# Tuning a nanobody against a TetR family protein

The target is a TetR family transcriptional regulator C-terminal domain-containing protein from an unclassified Streptomyces.

Target sequence: MFYGTLDAEAPDPLRLFQLMVDHAEFNVTQPGLAQMYALLAAEACNEEHPAHAYFRDRYDRVVGFIERCLRHGVANGALRQGIDCNAVAREILAVSDGFQLQWGLSGGHWDMPGALRGYLDRLARTLTTDGRGLAVDS

Starting nanobody, numbered sequentially along the chain: EVQLVESGGGLVQPGGSLRLSCAASDYQSQIFFMGWYRQAPGKGREFVAAIIEDRVTIYADSVKGRFTISRDNSKNTVYLQMNSLRAEDTAVYYCAAIGDGFFPFPYWGQGTQVTVSS

Predicted starting complex, target first:
Amino acid sequence: MFYGTLDAEAPDPLRLFQLMVDHAEFNVTQPGLAQMYALLAAEACNEEHPAHAYFRDRYDRVVGFIERCLRHGVANGALRQGIDCNAVAREILAVSDGFQLQWGLSGGHWDMPGALRGYLDRLARTLTTDGRGLAVDS
Amino acid sequence: EVQLVESGGGLVQPGGSLRLSCAASDYQSQIFFMGWYRQAPGKGREFVAAIIEDRVTIYADSVKGRFTISRDNSKNTVYLQMNSLRAEDTAVYYCAAIGDGFFPFPYWGQGTQVTVSS
């Protein structure tokens, strides 16, 4: 279940989206640590912060991985032509990070995994050649 | 599955020292973040120190200059050397790790008690 490395073979985009939802479901069972990671990354935006280069490079690797998954879907016809895959990848990561922040601020009282599923389902319907979302006829 | 086991806690006098250890089992995934959090009774977990990719150390302001984090990757173990301990350092100290993957997968240890009192 847990996706272990950033260098792993890129899954199909809808499989990636489902893995993201699964990860969010896992994260809500692990209080505090994911939010602390996000706080450290935000502090590292200061170029003088000792972790600046690390977080910059990690964010580039994560965006790059999502982008590769999207490009794989374009190449195999699952996704429409003409998608700005880098921009979409950045948006996906930004929404995921933002939802985790909102969840932390709510004290864990918000269905963050459900909100992420809804976002990714709507996004998939705009990206897929057949208009399909995450849940096939569910 | 990564399991984290802390050790080295105990009772110590103010001004004293302790060295905490955290050993990670099931070392199949690359772990890019290892660190320590602490929790005093009735409070939330507070960040203490972390080491990222064996080279970047980060400390909470309240412990800078007193605590030193280090990592032994050959044993997949992180250490927290705690010097000049104060009563306010009394807490359960938790090891934390985040695996390097598509999304961070956080892991917590069971915790080890540190008590600073005369």
């Amino acid at each position: 279940m847990f996706y272990g490395t950033l260098d792993a073979e890129a899954p199909d985009p809808l499989r990636l989206f489902q893995l993201m939802v699964d990860h969010a479901e896992f994260n809500v069972t692990q209080p505090g640590l994911a939010q602390m990671y996000a706080l450290l990354a935000a502090e590292a935006c200061n170029e003088e912060h000792p972790a600046h280069a690390y977080f910059r490079d990690r964010y580039d690797r994560v965006v790059g991985f999502i982008e590769r998954c999207l490009r794989h879907g374009v190449a195999n016809g699952a996704l429409r032509q003409g998608i700005d895959c880098n921009a979409v990848a950045r948006e996906i990561l930004a929404v995921s990070d933002g939802f985790q922040l909102q969840w932390g601020l709510s004290g864990g009282h918000w269905d963050m995994p459900g909100a992420l599923r809804g976002y990714l389902d709507r996004l998939a319907r705009t990206l897929t050649t057949d208009g399909r979302g995450l849940a096939v006829d569910s | 599955e990564v399991q984290l086991v802390e050790s080295g806690g105990g009772l110590v006098q103010p001004g004293g020292s302790l060295r905490l250890s955290c050993a990670a089992s099931d070392y199949q995934s690359q772990i890019f973040f290892m660190g320590w959090y602490r929790q005093a009774p009735g409070k939330g977990r507070e960040f203490v120190a972390a080491i990222i990719e064996d080279r970047v150390t980060i400390y909470a302001d309240s412990v800078k200059g007193r605590f030193t984090i280090s990592r032994d990757n050959s044993k997949n173990t992180v250490y927290l050397q705690m010097n000049s301990l104060r009563a306010e350092d009394t807490a359960v100290y938790y090891c934390a790790a985040i695996g390097d993957g598509f999304f961070p997968f956080p892991y917590w240890g069971q915790g080890t008690q540190v008590t600073v009192s005369s």

Every structure and binding outcome here is a computational prediction, and none has been measured.

## The CDR3 loop

The first candidate pairs D100N with G101D, and predicted affinity decreases. In the starting nanobody, Asp100 forms a salt bridge with the target's Arg58, and the Gly101 backbone hydrogen-bonds to the same arginine. The variant has no reliable modelled placement, but moving the negative charge along by one residue may spoil that pairing.

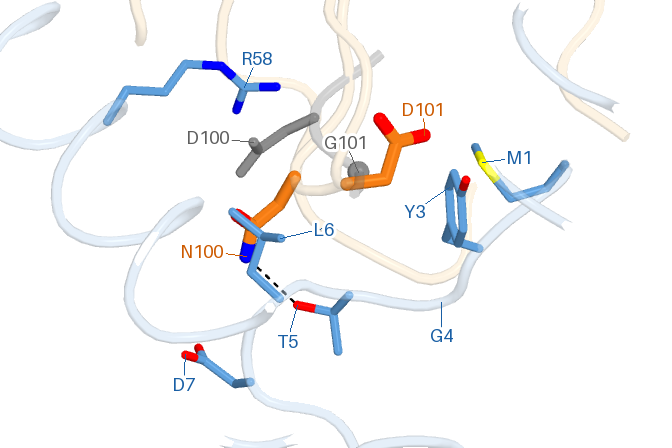
D100N and G101D near the target's Tyr3 and Arg58, with old side chains gray, new ones orange and target residues blue. Here and below, any dashes link polar atoms that lie close in one sampled model; the text counts only contacts that most of the models share.

With F103L and P104L, predicted affinity is essentially unchanged, so the starting design stays. Leu103 keeps the target's His23 and trades Met20 for Tyr3. Leu104 preserves proline's backbone hydrogen bond to His23 and its contact with the target's Tyr37, and adds Arg58. These nonpolar replacements seem to do much the same job.

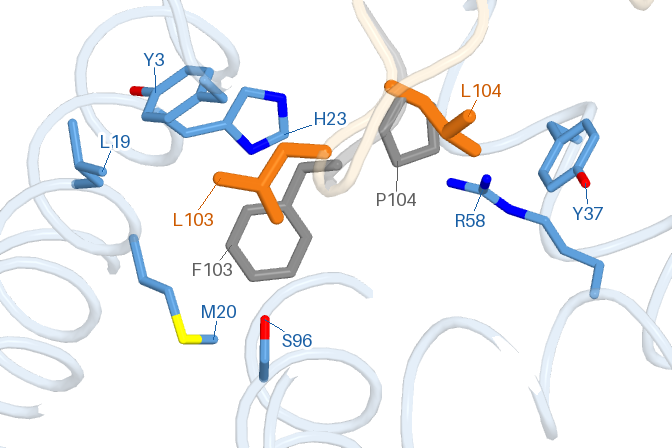
F103L and P104L beside the target's Met20, His23, Tyr37 and Arg58.

Combining I52V with F103L also leaves predicted affinity level, and neither is kept. The shorter Val52 loses isoleucine's hold on the target's Tyr54 and Phe55, while Leu103 retains His23 but not Met20. New packing between the binder's Pro104 and the target's His23 may partly compensate.

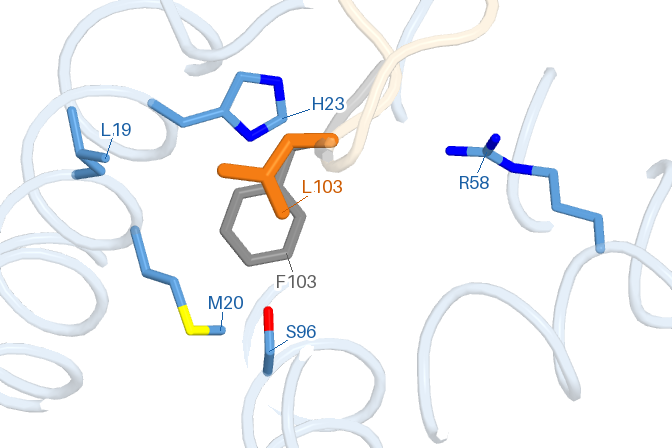
F103L near the target's Leu19, Met20 and His23.

G101T and P106L together are predicted to stabilize the complex, and this candidate becomes the running best. Thr101 keeps the backbone bond to the target's Arg58. Where Pro106 lay against the target's Gln30 and Leu33, Leu106 meets Asn27, Leu33 and Ala34 and hydrogen-bonds to Asn27 through its backbone. Proline has no backbone NH to donate, so replacing it plausibly helps, though either mutation could contribute. The binder's Phe103 also gains a backbone bond to the target's His23.

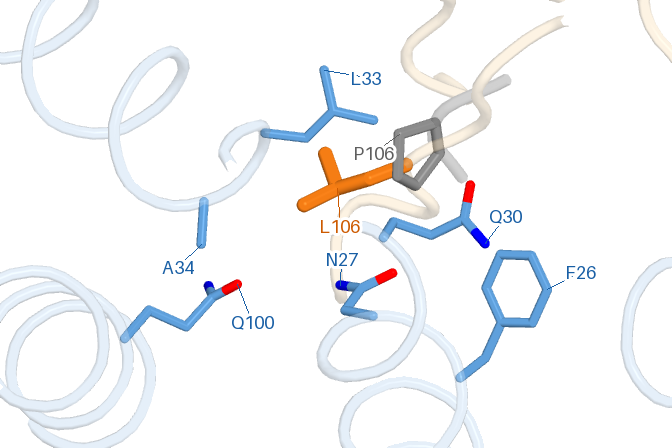
P106L among the target's Asn27, Gln30, Leu33 and Ala34.

## CDR1 and CDR2 alongside CDR3

Next come E53Y and A96L, and predicted affinity decreases sharply. Glu53 rests on the target's Tyr54, and Ala96 just grazes its Leu33. Both replacements are bulkier, so crowding is possible, but the variant cannot be placed well enough to tell.

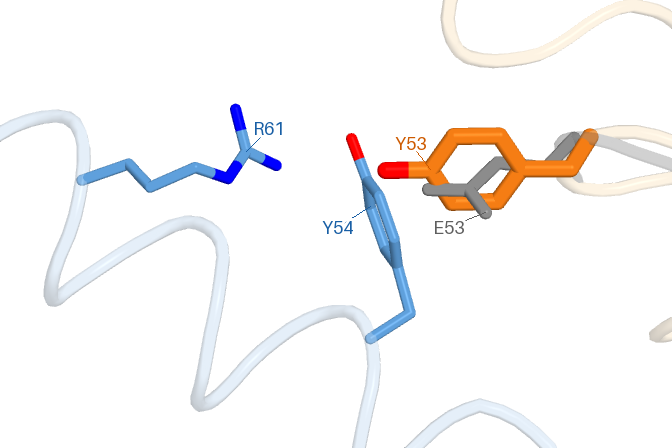
E53Y, overlaid on the earlier design's pose, near the target's Tyr54 and Arg61.

F32Y with Y107V is predicted to destabilize the complex severely. In the running best, Phe32 lies against the target's Tyr54 and Arg58, and Tyr107 against its Tyr3 and Phe26. The new contacts are uncertain: the added hydroxyl at 32 may fit poorly, or valine may be too small to replace the ring at 107.

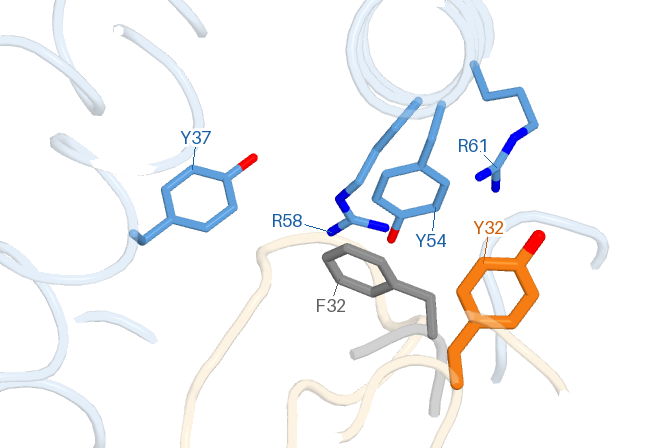
F32Y beside the target's Tyr37, Tyr54 and Arg58.

For F103S plus F105Y, the result is a large decrease in predicted affinity. Phe103 is surrounded by the target's Met20, His23, Ala24, Ser96, Gln100 and Leu116, while Phe105 touches its Phe2, Tyr3, His23 and Phe26. No dependable arrangement emerges for the variant, but a small, polar serine would probably leave the space around 103 underfilled.

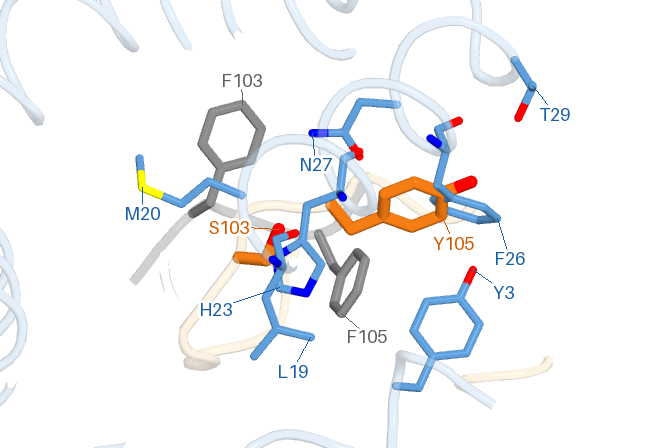
F103S and F105Y, overlaid on the earlier design's pose, near the target's Met20, His23 and Phe26.

When E53G and F102P are introduced, predicted affinity increases, and both carry forward. Pro102 keeps phenylalanine's contacts with the target's Leu16, Met20 and Phe65, and exchanges Leu19 and His23 for Tyr3, Leu6 and Ile66. Its compact ring may suit this greasy patch while stiffening the loop. Gly53 only brushes the target's Tyr54, but the binder's Asp54 now hydrogen-bonds to that tyrosine and Val56 leans on it. Either site could account for the gain.

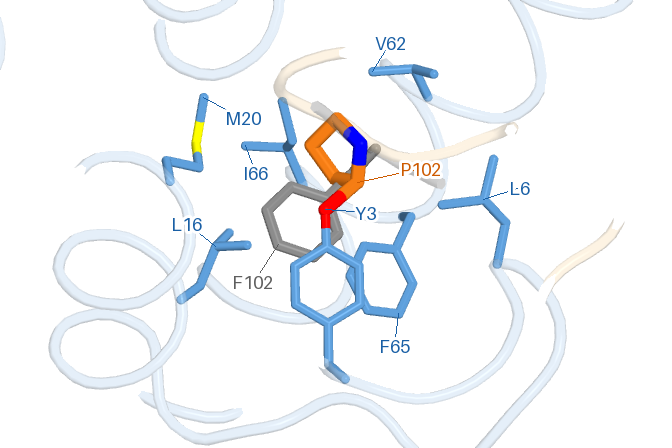
F102P among the target's Leu6, Leu16, Met20, Phe65 and Ile66.

The candidate carrying Q28T and F33I is predicted to stabilize the complex and takes over as the running best. Thr28 loses glutamine's faint contact with target residues Tyr3 to Thr5. Ile33 only skims the target's Met36, Leu40 and Phe55, whereas Phe33 sat against the first two. These contacts do not explain the improvement.

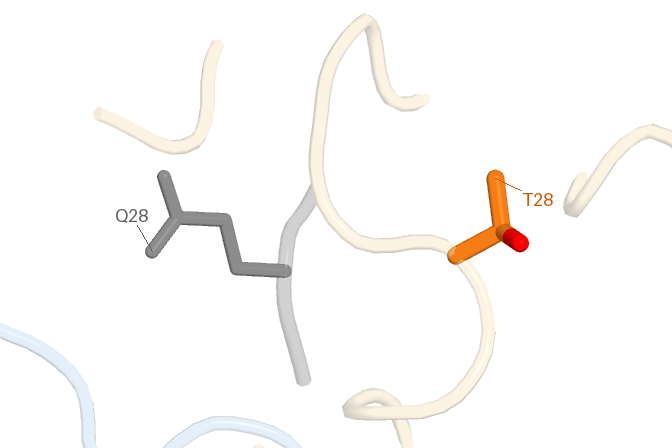
Q28T, with the old binder overlaid on the new pose and no target residue close enough to draw.

A96D and F105Y make little difference to predicted affinity and are set aside. Asp96 still touches the target's Leu33 and adds a hydrogen bond to its backbone, while Tyr105 keeps the target's His23 and Phe26 but loses Phe2. Tolerance of tyrosine here suggests that serine was the main problem in the earlier F103S and F105Y pair.

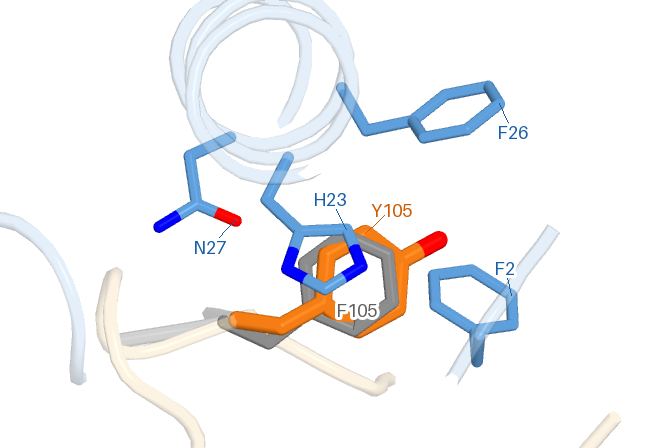
F105Y near the target's Phe2, His23 and Phe26.

With I52E and L106I, predicted affinity decreases steeply. Glu52 still meets the target's Tyr54 and Phe55, but a charge against those rings probably costs favorable interactions with water. Ile106 keeps the backbone bond to the target's Asn27 yet loses Ala34, and the binder's Phe103 loses its backbone bond to His23. Either mutation may be responsible.

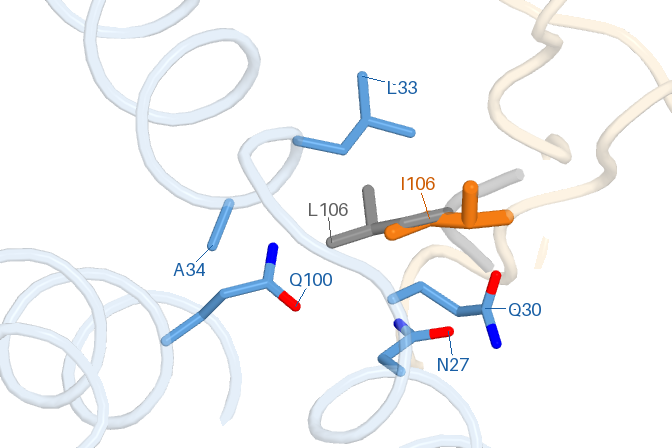
L106I beside the target's Asn27, Leu33 and Ala34.

## The middle of CDR3 and the surrounding contacts

Pairing F103L with F105L increases predicted affinity, giving a new running best. Leu103 retains the target's His23, Ala24, Ser96 and Gln100, but gives up Met20, Met112, Leu116 and the backbone bond to His23. Leu105 holds the target's His23 and Phe26 without Phe2. These losses offer no clear reason for a gain. F103L appeared earlier in neutral pairs, which hints at a role for F105L, although the background has since changed.

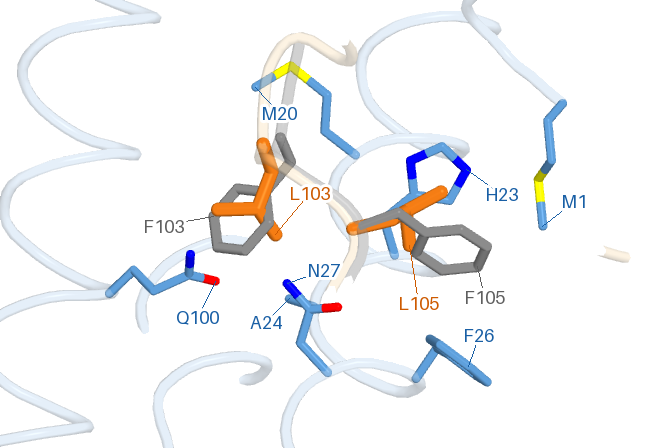
F103L and F105L around the target's His23, Ala24, Phe26 and Gln100.

After Q30I and D54I, predicted affinity holds about steady, and the running best stands. The binder's Gln30 only grazes the target's Tyr3, and Ile30 makes no lasting contact. Ile54 replaces aspartate's hydrogen bond to the target's Tyr54 with a light touch, suggesting that this bond is dispensable.

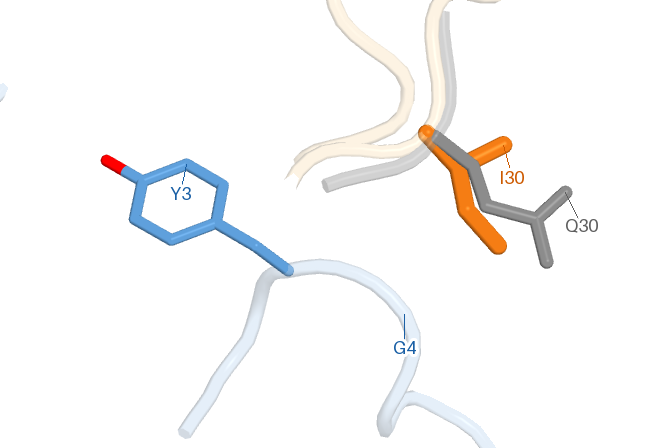
Q30I near the target's Tyr3 and Gly4.

T101S and P102K are predicted to destabilize the complex greatly. Ser101 keeps the backbone bond to the target's Arg58 but loses Phe2. Pro102 in the running best nestles against the target's Phe2, Met20, Val62 and Ile66, whereas Lys102 reaches only Phe65. A charge in this hydrophobic patch is a likely cause, though serine may share the blame.

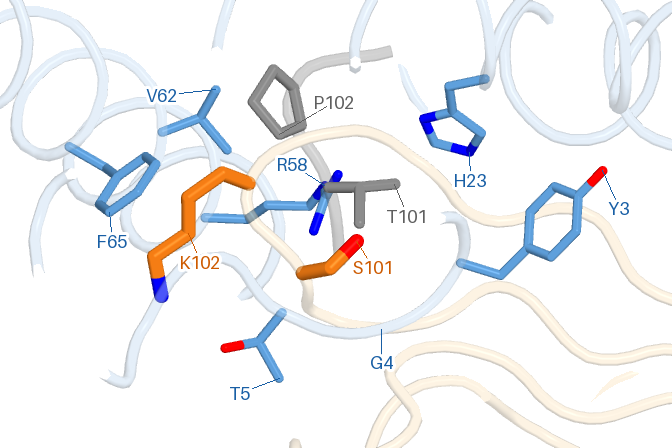
T101S and P102K near the target's Arg58, Val62 and Phe65.

F32W combined with P102A decreases predicted affinity. Trp32 adds the target's Tyr37 to the existing Tyr54, Phe55 and Arg58 contacts, but the binder's Ile52 loses Phe55 and its Asp54 loses the bond to Tyr54. Ala102 gains a backbone bond to the target's Arg58 while keeping only Met20 of proline's partners. Tryptophan may displace its neighbors, and alanine may be too small for the patch.

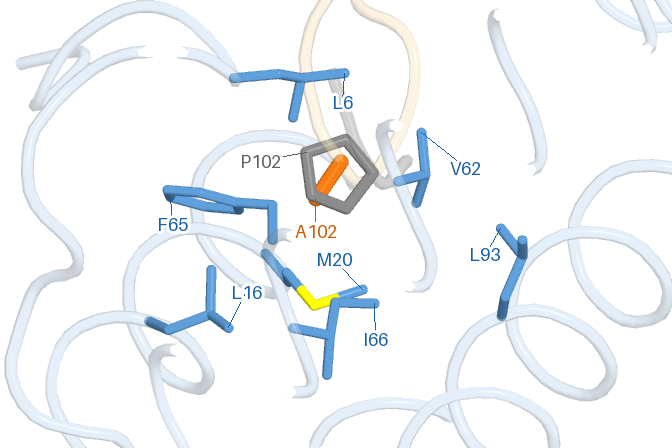
P102A among the target's Met20, Val62, Phe65 and Ile66.

I98V and Y107F leave predicted affinity much as it was, so neither is adopted. Val98 keeps the target's Tyr37 but loses Met36, as do the binder's Tyr37 and Phe47. Gains elsewhere, including the binder's Pro102 reaching the target's Leu6 and Phe65, may offset this. Phe107 sits on the target's Phe26 just as tyrosine did.

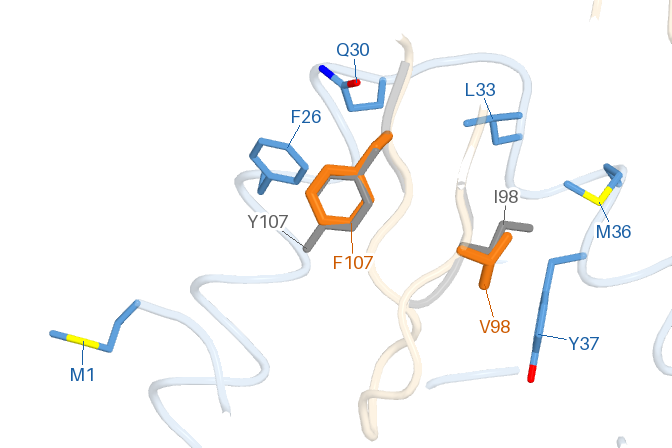
I98V and Y107F near the target's Phe26, Met36 and Tyr37.

## The whole interface

The overall best design carries Q28T, F33I, E53G, G101T, F102P, F103L, F105L and P106L. Its predicted affinity is far higher than the starting nanobody's, and its interface is modelled with confidence.

Final sequence: EVQLVESGGGLVQPGGSLRLSCAASDYTSQIFIMGWYRQAPGKGREFVAAIIGDRVTIYADSVKGRFTISRDNSKNTVYLQMNSLRAEDTAVYYCAAIGDTPLPLLYWGQGTQVTVSS

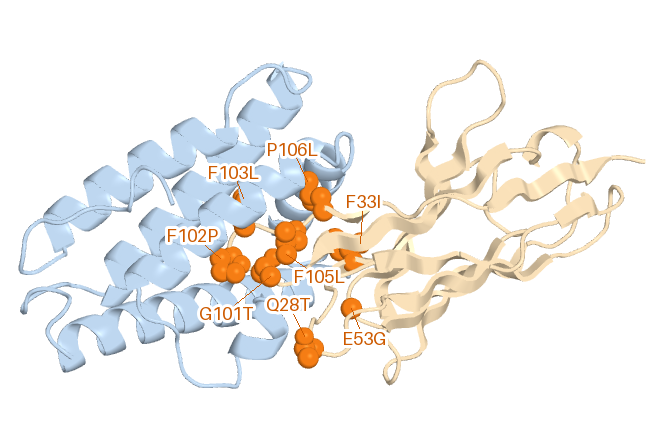
The final complex, with the target pale blue, the binder pale orange and side chains that differ from the start as orange spheres.

The predictions favor a largely nonpolar CDR3 held by a few polar anchors, although paired mutations make each single-position preference an inference. The binder's Asp100 forms salt bridges with the target's Arg58 and Arg61. Backbone hydrogen bonds link Thr101 to the target's Arg58, and Pro104 and Leu106 to its Asn27. Proline is favored at binder position 102, facing the target's Met20, Val62 and Ile66. Leucine suits 103 and 105, around the target's His23, and 106, against its Leu33 and Ala34.

Outside CDR3, the models favor keeping the binder's Phe32 and a nonpolar residue at 52 against the target's Tyr54 and Phe55, with glycine at 53 beside them. The binder's framework aromatics Tyr37, Phe47 and Trp108 cover the target's Leu33 and Met36. At the end of CDR3, either tyrosine or phenylalanine serves at 107.

The predictions argue against charges at binder positions 52 and 102, very small side chains at 102 and 103, and shifting the acid from 100 to 101. Enlarging 53 and 96 together also fares poorly, as do the pairs containing Tyr32, Trp32, Ile106 or Val107. Extra contacts alone are a weak guide, since some predicted gains come with fewer of them.